A surface made largely of strands and scattered with charges poses a problem of compensation: a binder must repay polar groups for the water they lose while covering whatever nonpolar surface is available. The site studied here, on a bacterial translation elongation factor-like protein, mixed carboxylates and lysines with valines, an isoleucine and a proline. All structures and binding effects described were predicted by computation, and none was measured in a laboratory.

Target sequence: MGCVTHYFGGVEVAIVKLNKTVKVGDEACFRGHTTDFCQTIDSMQFDHQPIVSAQKGKEVGIKVKEKVREGDGVFAKA

Starting antibody Fv: VH: QVQLVQSGAEVKKPGASVKVSCKAFGYTFLAQAIHWVRQAPGQGLEWVGWIVPGVDVTRYAQKFQGRVTMTRDTSISTAYMELSRLRSDDTAVYYCARIMLLHSRILDSWGQGTMVTVSS VL: DIQMTQSPSSVSASVGDRVTIACQASQYISNKLNWYQQRPGKAPQLLIYKASNLQSGVPSRFSGSGSGTDFTLTINSLQPEDFATYYCQQDYSSSLTFGGGTKLEIK

Predicted starting complex, target first:
Amino acid sequence: MGCVTHYFGGVEVAIVKLNKTVKVGDEACFRGHTTDFCQTIDSMQFDHQPIVSAQKGKEVGIKVKEKVREGDGVFAKA
Amino acid sequence: QVQLVQSGAEVKKPGASVKVSCKAFGYTFLAQAIHWVRQAPGQGLEWVGWIVPGVDVTRYAQKFQGRVTMTRDTSISTAYMELSRLRSDDTAVYYCARIMLLHSRILDSWGQGTMVTVSS
Amino acid sequence: DIQMTQSPSSVSASVGDRVTIACQASQYISNKLNWYQQRPGKAPQLLIYKASNLQSGVPSRFSGSGSGTDFTLTINSLQPEDFATYYCQQDYSSSLTFGGGTKLEIK
């Protein structure tokens, strides 16, 4: 799905550069050195506005249930 | 100002189906998931599933897989839950609720509920 | 599914009392715990989200605390309108689950 480029801890939002189309409701797994969890994408935002889908190449905000770090991979759940 | 208005009470026989509607007012219907939660008389709350109206993505609790279908009509800002092969233990009030904007599954607005009674 | 256990299942209290309601998750849920109030014959209403944040319009006599698996809802100086059933709900997993409820009754 993409790669984490930033994390805003105050609002618990990961910025993810997408490598495929992603929708609210999709399952995403976040994985890195200190990161290993999966969740449903419950909300997404672009330019501080709510969106329900985004295409490859976009950087989008995804609400995350755990802290993530720059460089963490984001994967579709098999 | 946000309001979810549900269809009226229904009485059904075992084996029938029921379709409950939930009309949304006062917000952008497409952007926030609608959850369905039921409550049998004198009992607690039970999650049935959810729909994301803007992309028509659904997820159902495992207990209801194969019996529940959630749909929507975006032209009238209305979500639907249909439950088939009804049995007496499906007797409950069925609520629709929406998630808080830009949050996870925090249910900040609820419909008034629809009583579904399943009896012989 | 993550099981949510509320205690007590019911409590009798007087106006002006302080009441504490507990909610325990069967596994780690971070702070992803919400509290709802349901008055008789009414739909549930959100009170507290993410363990400790008061929803807009909720009186400050309500407070929430906890993280991980153990959470509490506290009501200070009970008012007549607070006699209701209270539910916790986790939103950490892909399935939502609710606690069994705590009925708060007038003594």

Numbering runs sequentially along each chain, and antibody residues are labelled heavy or light. Each round compared one mutation with the parent, the best design up to that point.

## Round 1: heavy H103A

Heavy H103, in CDR-H3, only grazed target D42, S43 and K63. With alanine there, the design ranked higher and became the parent. The residue's backbone now hydrogen-bonded to target S43, although heavy S104 lost its contact with target D42. Removing the imidazole probably let the main chain settle against the strand.

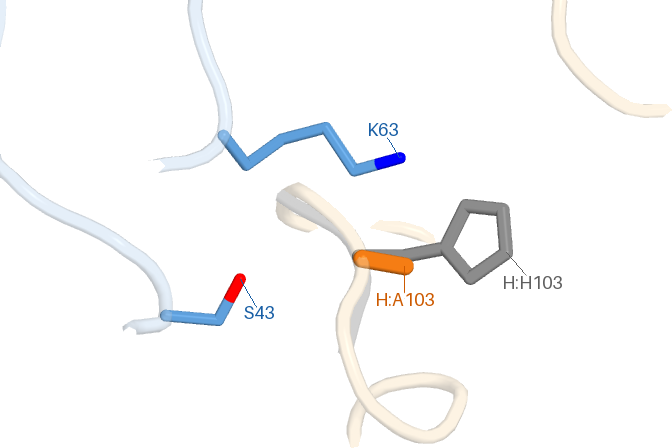
Heavy H103A, with the old side chain in gray, the new one in orange, and target S43 and K63 in blue. The close-ups each come from a single predicted structure, whose polar contacts are dashed; the text goes by what most predictions agree on, which may be fewer bonds.

## Round 2: heavy T28N

In CDR-H1, heavy T28 had no lasting contact with the target. Asparagine ranked higher and was carried forward. It found no steady partner either, so the contacts did not explain the gain.

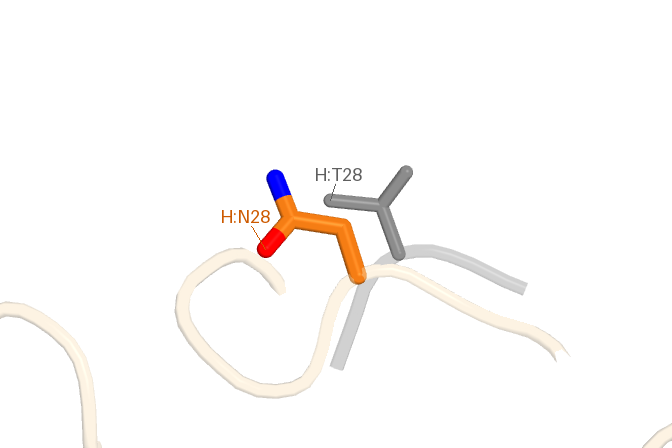
Heavy T28N, with no target residue near enough to draw.

## Round 3: light K32T

Light K32, in CDR-L1, formed a salt bridge with target E12 and lay against target K65. The threonine variant ranked lower and was dropped. Short and neutral, threonine merely brushed K65, and light S94 lost a hydrogen bond to target T40. Light K50 picked up a salt bridge to target E12, apparently too little to compensate.

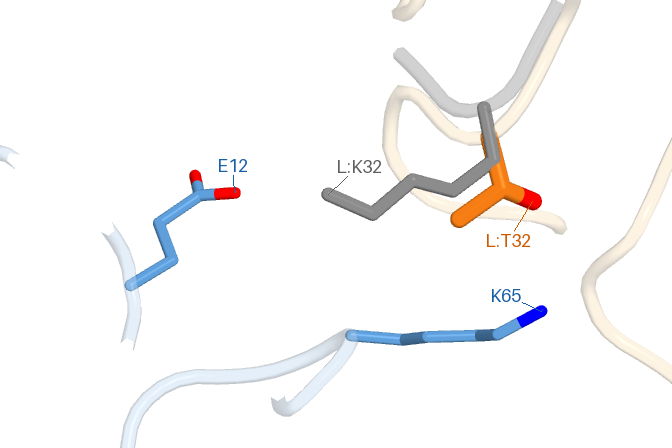
Light K32T beside target E12 and K65.

## Round 4: heavy V57Y

In the parent, heavy V57 of CDR-H2 rested on target G25. Tyrosine lowered the ranking, and valine stayed. The new residue kept that contact and added a hydrogen bond to the G25 backbone, so the contacts alone gave no reason for the loss. Accommodating the ring may have cost more than the bond returned.

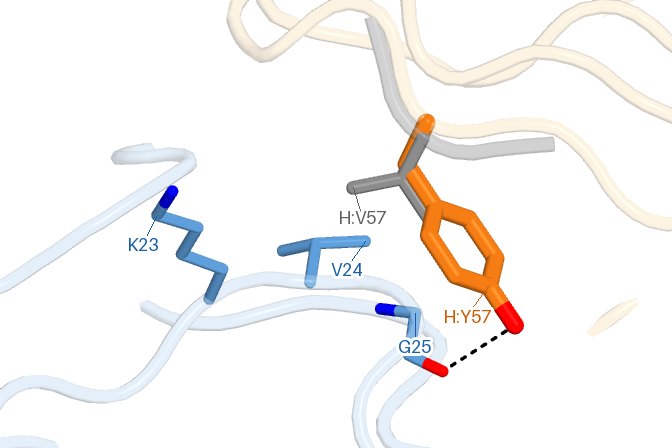
Heavy V57Y near target K23, V24 and G25.

## Round 5: heavy R105F

Heavy R105, in CDR-H3, lay against target D42 and formed a salt bridge with it. Phenylalanine ranked far lower and was rejected. The variant could not be placed reliably on the target, plausibly because a nonpolar ring offered the carboxylate nothing in exchange for its water.

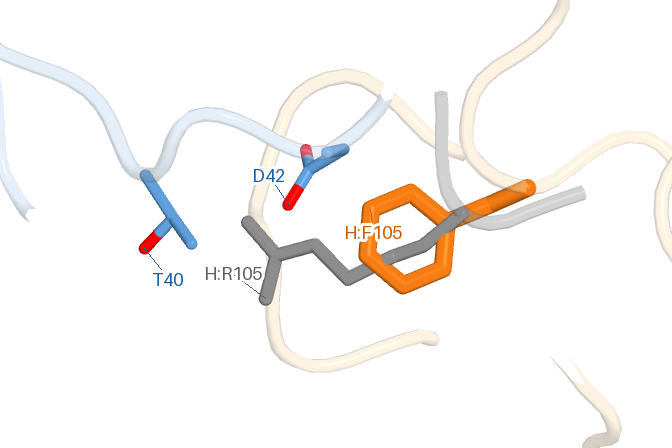
Heavy R105F with target T40 and D42.

## Round 6: heavy G54Y

Heavy G54, in CDR-H2, made only glancing contact with target V52. Introducing tyrosine sent the design far lower, so glycine remained. No dependable binding geometry emerged. The ring may have lacked room, or the loop may have needed a backbone conformation that glycine adopts easily.

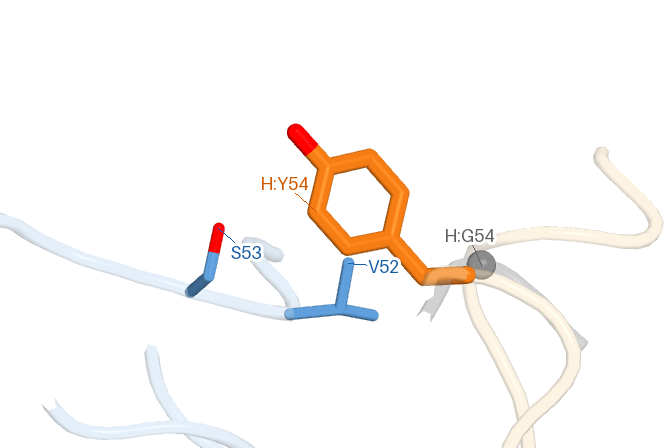
Heavy G54Y superimposed on the parent's pose, near target V52 and S53.

## Round 7: light Y92K

Light Y92, in CDR-L3, packed against target K65 and E66, hydrogen-bonding to E66 and, through its own backbone, to K65. The lysine variant ranked far lower and was discarded. Its placement was uncertain. Although lysine could in principle pair with glutamate, a flexible chain was probably a poor substitute for the broad ring.

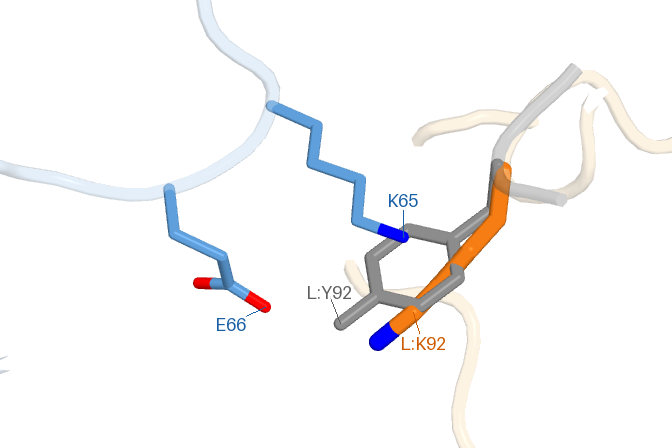
Light Y92K superimposed on the parent's pose, with target K65 and E66.

## Round 8: heavy V57K

Heavy V57, still resting on target G25, was changed to lysine. This design ranked higher and became the parent. Lysine preserved the G25 contact and formed a salt bridge with target D26, while heavy W50 lost its packing against target T40. A slender chain with a charged tip seemed to suit this acidic stretch better than either valine or tyrosine.

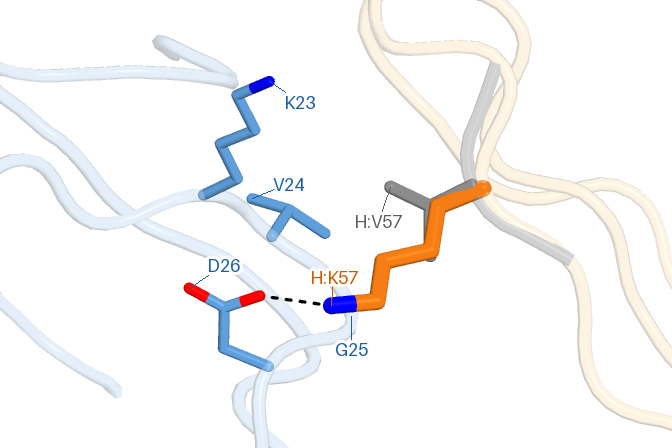
Heavy V57K alongside target K23, V24, G25 and D26.

## Round 9: heavy L102D

Heavy L102, in CDR-H3, covered target Q45 and P50. Aspartate ranked far lower and was not kept. It only skimmed target K63; heavy A31 and L101 also lost target P50, and heavy A103 lost its hydrogen bond to target S43. A carboxylate, costly to bury against proline, probably unsettled the whole patch.

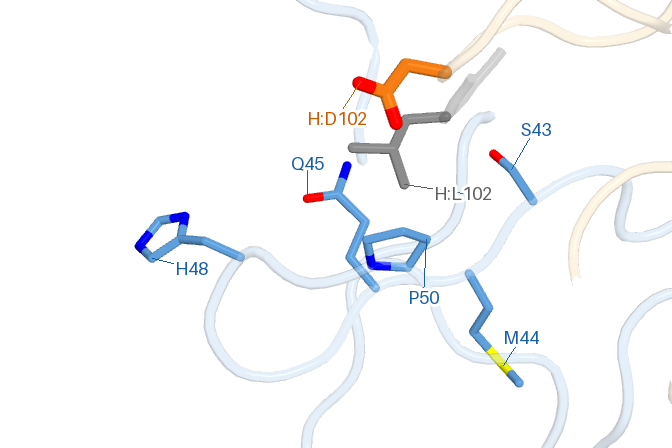
Heavy L102D among target S43, M44, Q45, H48 and P50.

## Round 10: light N53T

Light N53, in CDR-L2, had no stable partner on the target. Threonine left the ranking about level, and the parent stood. It too stayed out of steady contact, as might be expected of a mild polar exchange outside the interface.

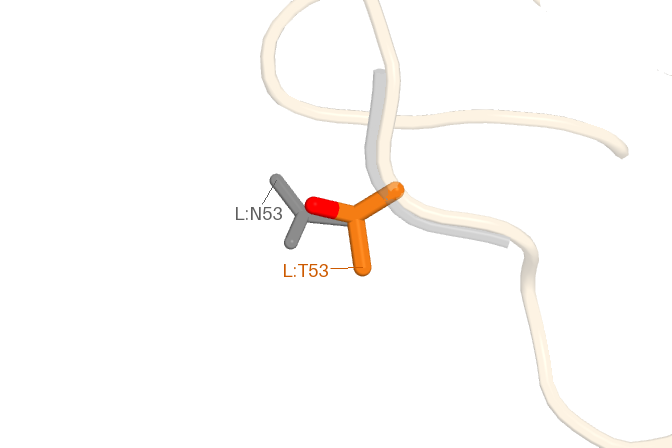
Light N53T, with no target residue within drawing range.

## Round 11: heavy R59H

Heavy R59, in CDR-H2, was paired with target E27 in a salt bridge. The histidine variant ranked lower and was set aside. Histidine hydrogen-bonded to the backbone of target G25, and heavy W50 regained target T40, but the bridge was gone. The shorter, mostly neutral side chain apparently could not make up for it.

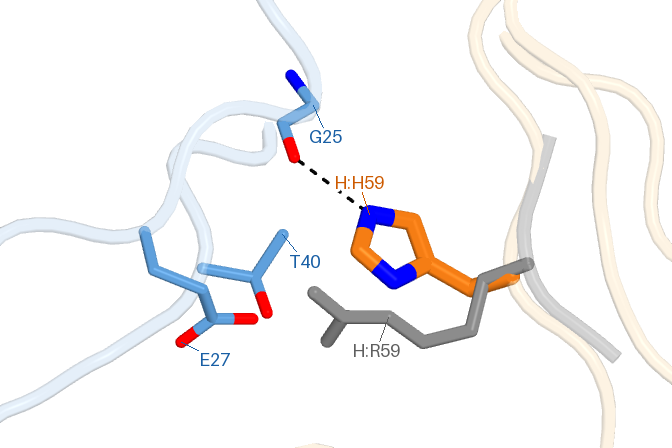
Heavy R59H near target G25, E27 and T40.

## Round 12: light Y28F

Light Y28, in CDR-L1, scarcely reached target E66. With phenylalanine the design ranked about the same, and tyrosine was retained. The new ring had no persistent contact, suggesting that the hydroxyl had contributed little.

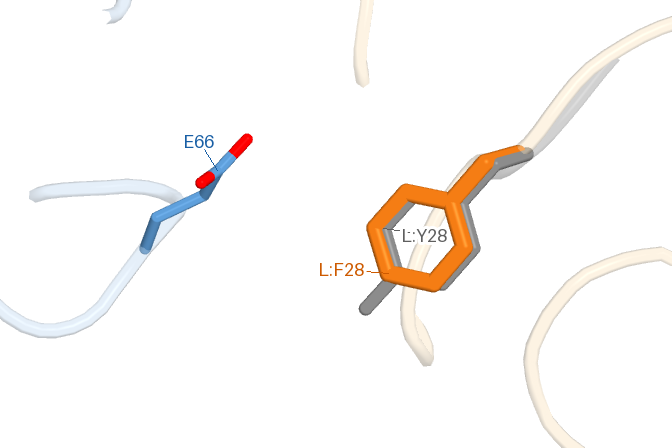
Light Y28F beside target E66.

## Round 13: heavy R59P

Proline next replaced heavy R59, the partner of target E27. The result ranked lower, leaving arginine in place. Proline made no steady contact, though heavy W50 again recovered target T40. It may have strained the backbone, but the lost salt bridge, shared with histidine, was the simpler explanation.

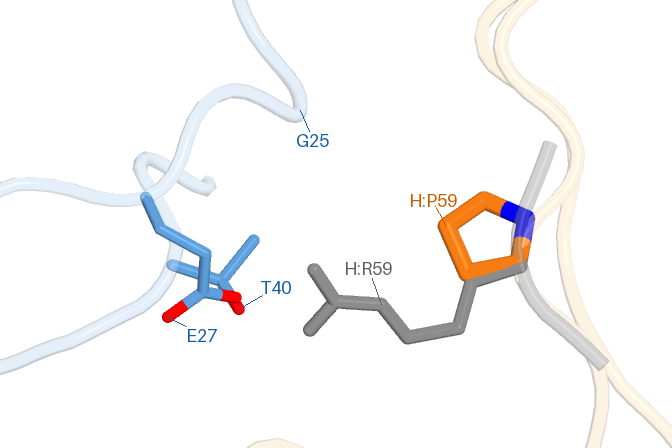
Heavy R59P with target G25, E27 and T40.

## Round 14: heavy R105Y

Heavy R105, bridged to target D42, was exchanged for tyrosine. The design ranked far lower and was rejected. As with phenylalanine, no trustworthy complex was predicted. A hydroxyl did not rescue the ring, which pointed to a need for arginine's charge or shape.

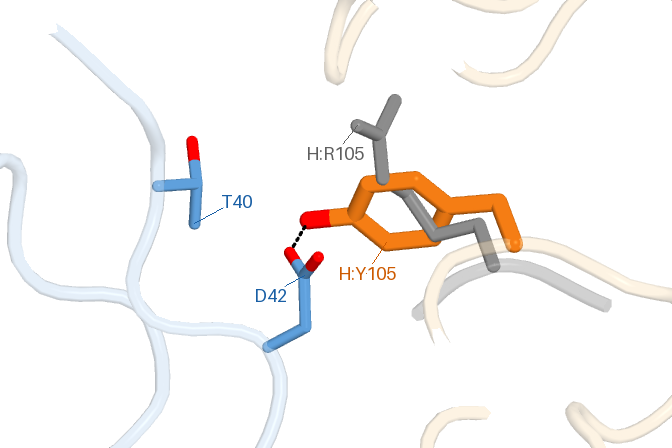
Heavy R105Y near target T40 and D42.

## Round 15: light K32Y

Tyrosine took the place of light K32, which paired with target E12 and leaned on target K65. This variant ranked far lower and was dropped. It kept the K65 contact and hydrogen-bonded to target E12 and the backbone of target V64. However, heavy A31 lost target P50, heavy A103 lost its bond to target S43, and light Y92 no longer packed against target E66. Like threonine, tyrosine removed the charge, and its bulk may also have displaced the antibody.

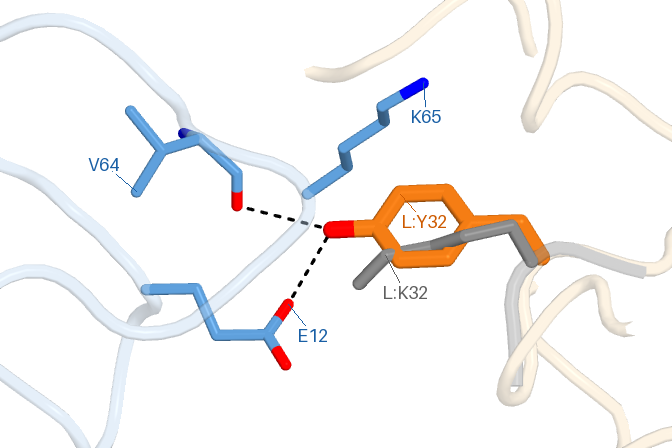
Light K32Y with target E12, V64 and K65.

## Round 16: light Y92L

Light Y92, packed against and hydrogen-bonded to target K65 and E66, was mutated to leucine. The ranking fell far lower, so tyrosine stayed. The variant's position on the target could not be established. Together with lysine, this suggested that neither hydrophobicity nor charge could replace a hydroxyl-bearing ring.

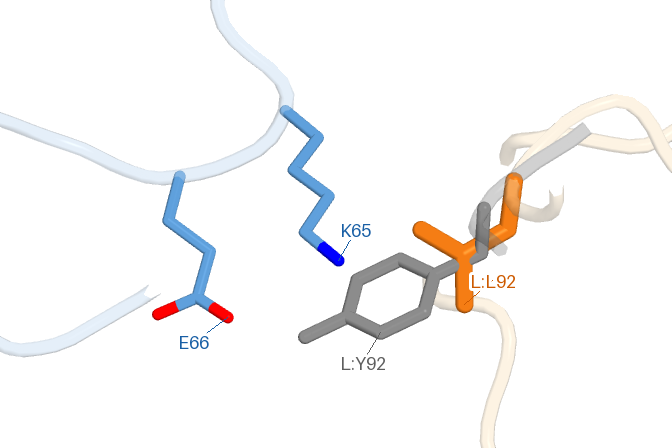
Light Y92L beside target K65 and E66.

## Round 17: heavy A31F

Heavy A31, in CDR-H1, sat against target P50. Phenylalanine ranked higher and was carried forward. It kept P50 and extended onto target I51, probably burying nonpolar surface beyond the reach of a methyl group.

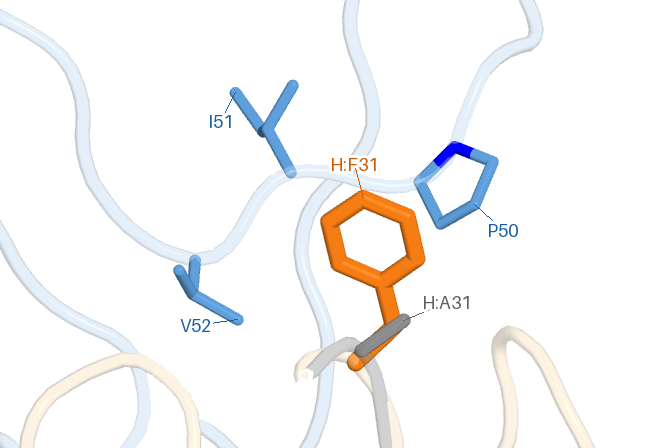
Heavy A31F near target P50, I51 and V52.

## Round 18: heavy I99G

Heavy I99, in CDR-H3, had only marginal contact with target D42. Glycine ranked far lower and was not adopted. It had no steady partner; heavy F31 lost target P50 and I51, and heavy A103 lost its bond to target S43. New contacts, from heavy K57, L102 and S104 to target D26, S43 and the D42 backbone respectively, did not compensate. Isoleucine had probably supported the loop from within.

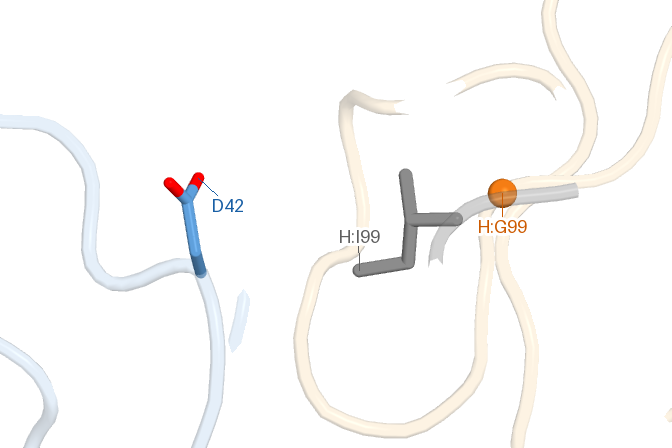
Heavy I99G with target D42.

## What the predictions favored

The best design combined heavy H103A, T28N, V57K and A31F. It ranked far higher than the start, and its interface was predicted with confidence.

Final sequence: VH: QVQLVQSGAEVKKPGASVKVSCKAFGYNFLFQAIHWVRQAPGQGLEWVGWIVPGVDKTRYAQKFQGRVTMTRDTSISTAYMELSRLRSDDTAVYYCARIMLLASRILDSWGQGTMVTVSS VL: DIQMTQSPSSVSASVGDRVTIACQASQYISNKLNWYQQRPGKAPQLLIYKASNLQSGVPSRFSGSGSGTDFTLTINSLQPEDFATYYCQQDYSSSLTFGGGTKLEIK

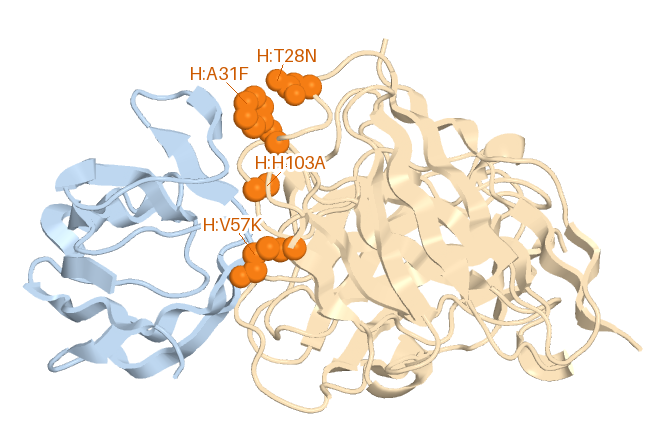
The final complex, with the target in pale blue, the binder in pale orange, and side chains that differ from the start as orange spheres.

The predictions favored positive side chains opposite the target's carboxylates: heavy R105 at D42, heavy R59 at E27, heavy K57 at D26 and light K32 at E12. Around target P50 they favored nonpolar cover from heavy F31, L101 and L102, and against target K65 and E66, the ring and hydrogen bonds of light Y92. Heavy W50, V52 and V55 supplied further packing but were never varied.

Loop shape also appeared to matter, with small residues preferred at heavy 54 and 103 and isoleucine over glycine at heavy 99. Heavy N28 was favored for no evident reason. The changes to avoid were trading a salt bridge for neutral hydrogen bonds, bringing a carboxylate onto the proline patch, and assuming that a residue with little target contact was dispensable. Added aromatic bulk improved predicted binding only beside target P50 and I51, where there was nonpolar surface to receive it.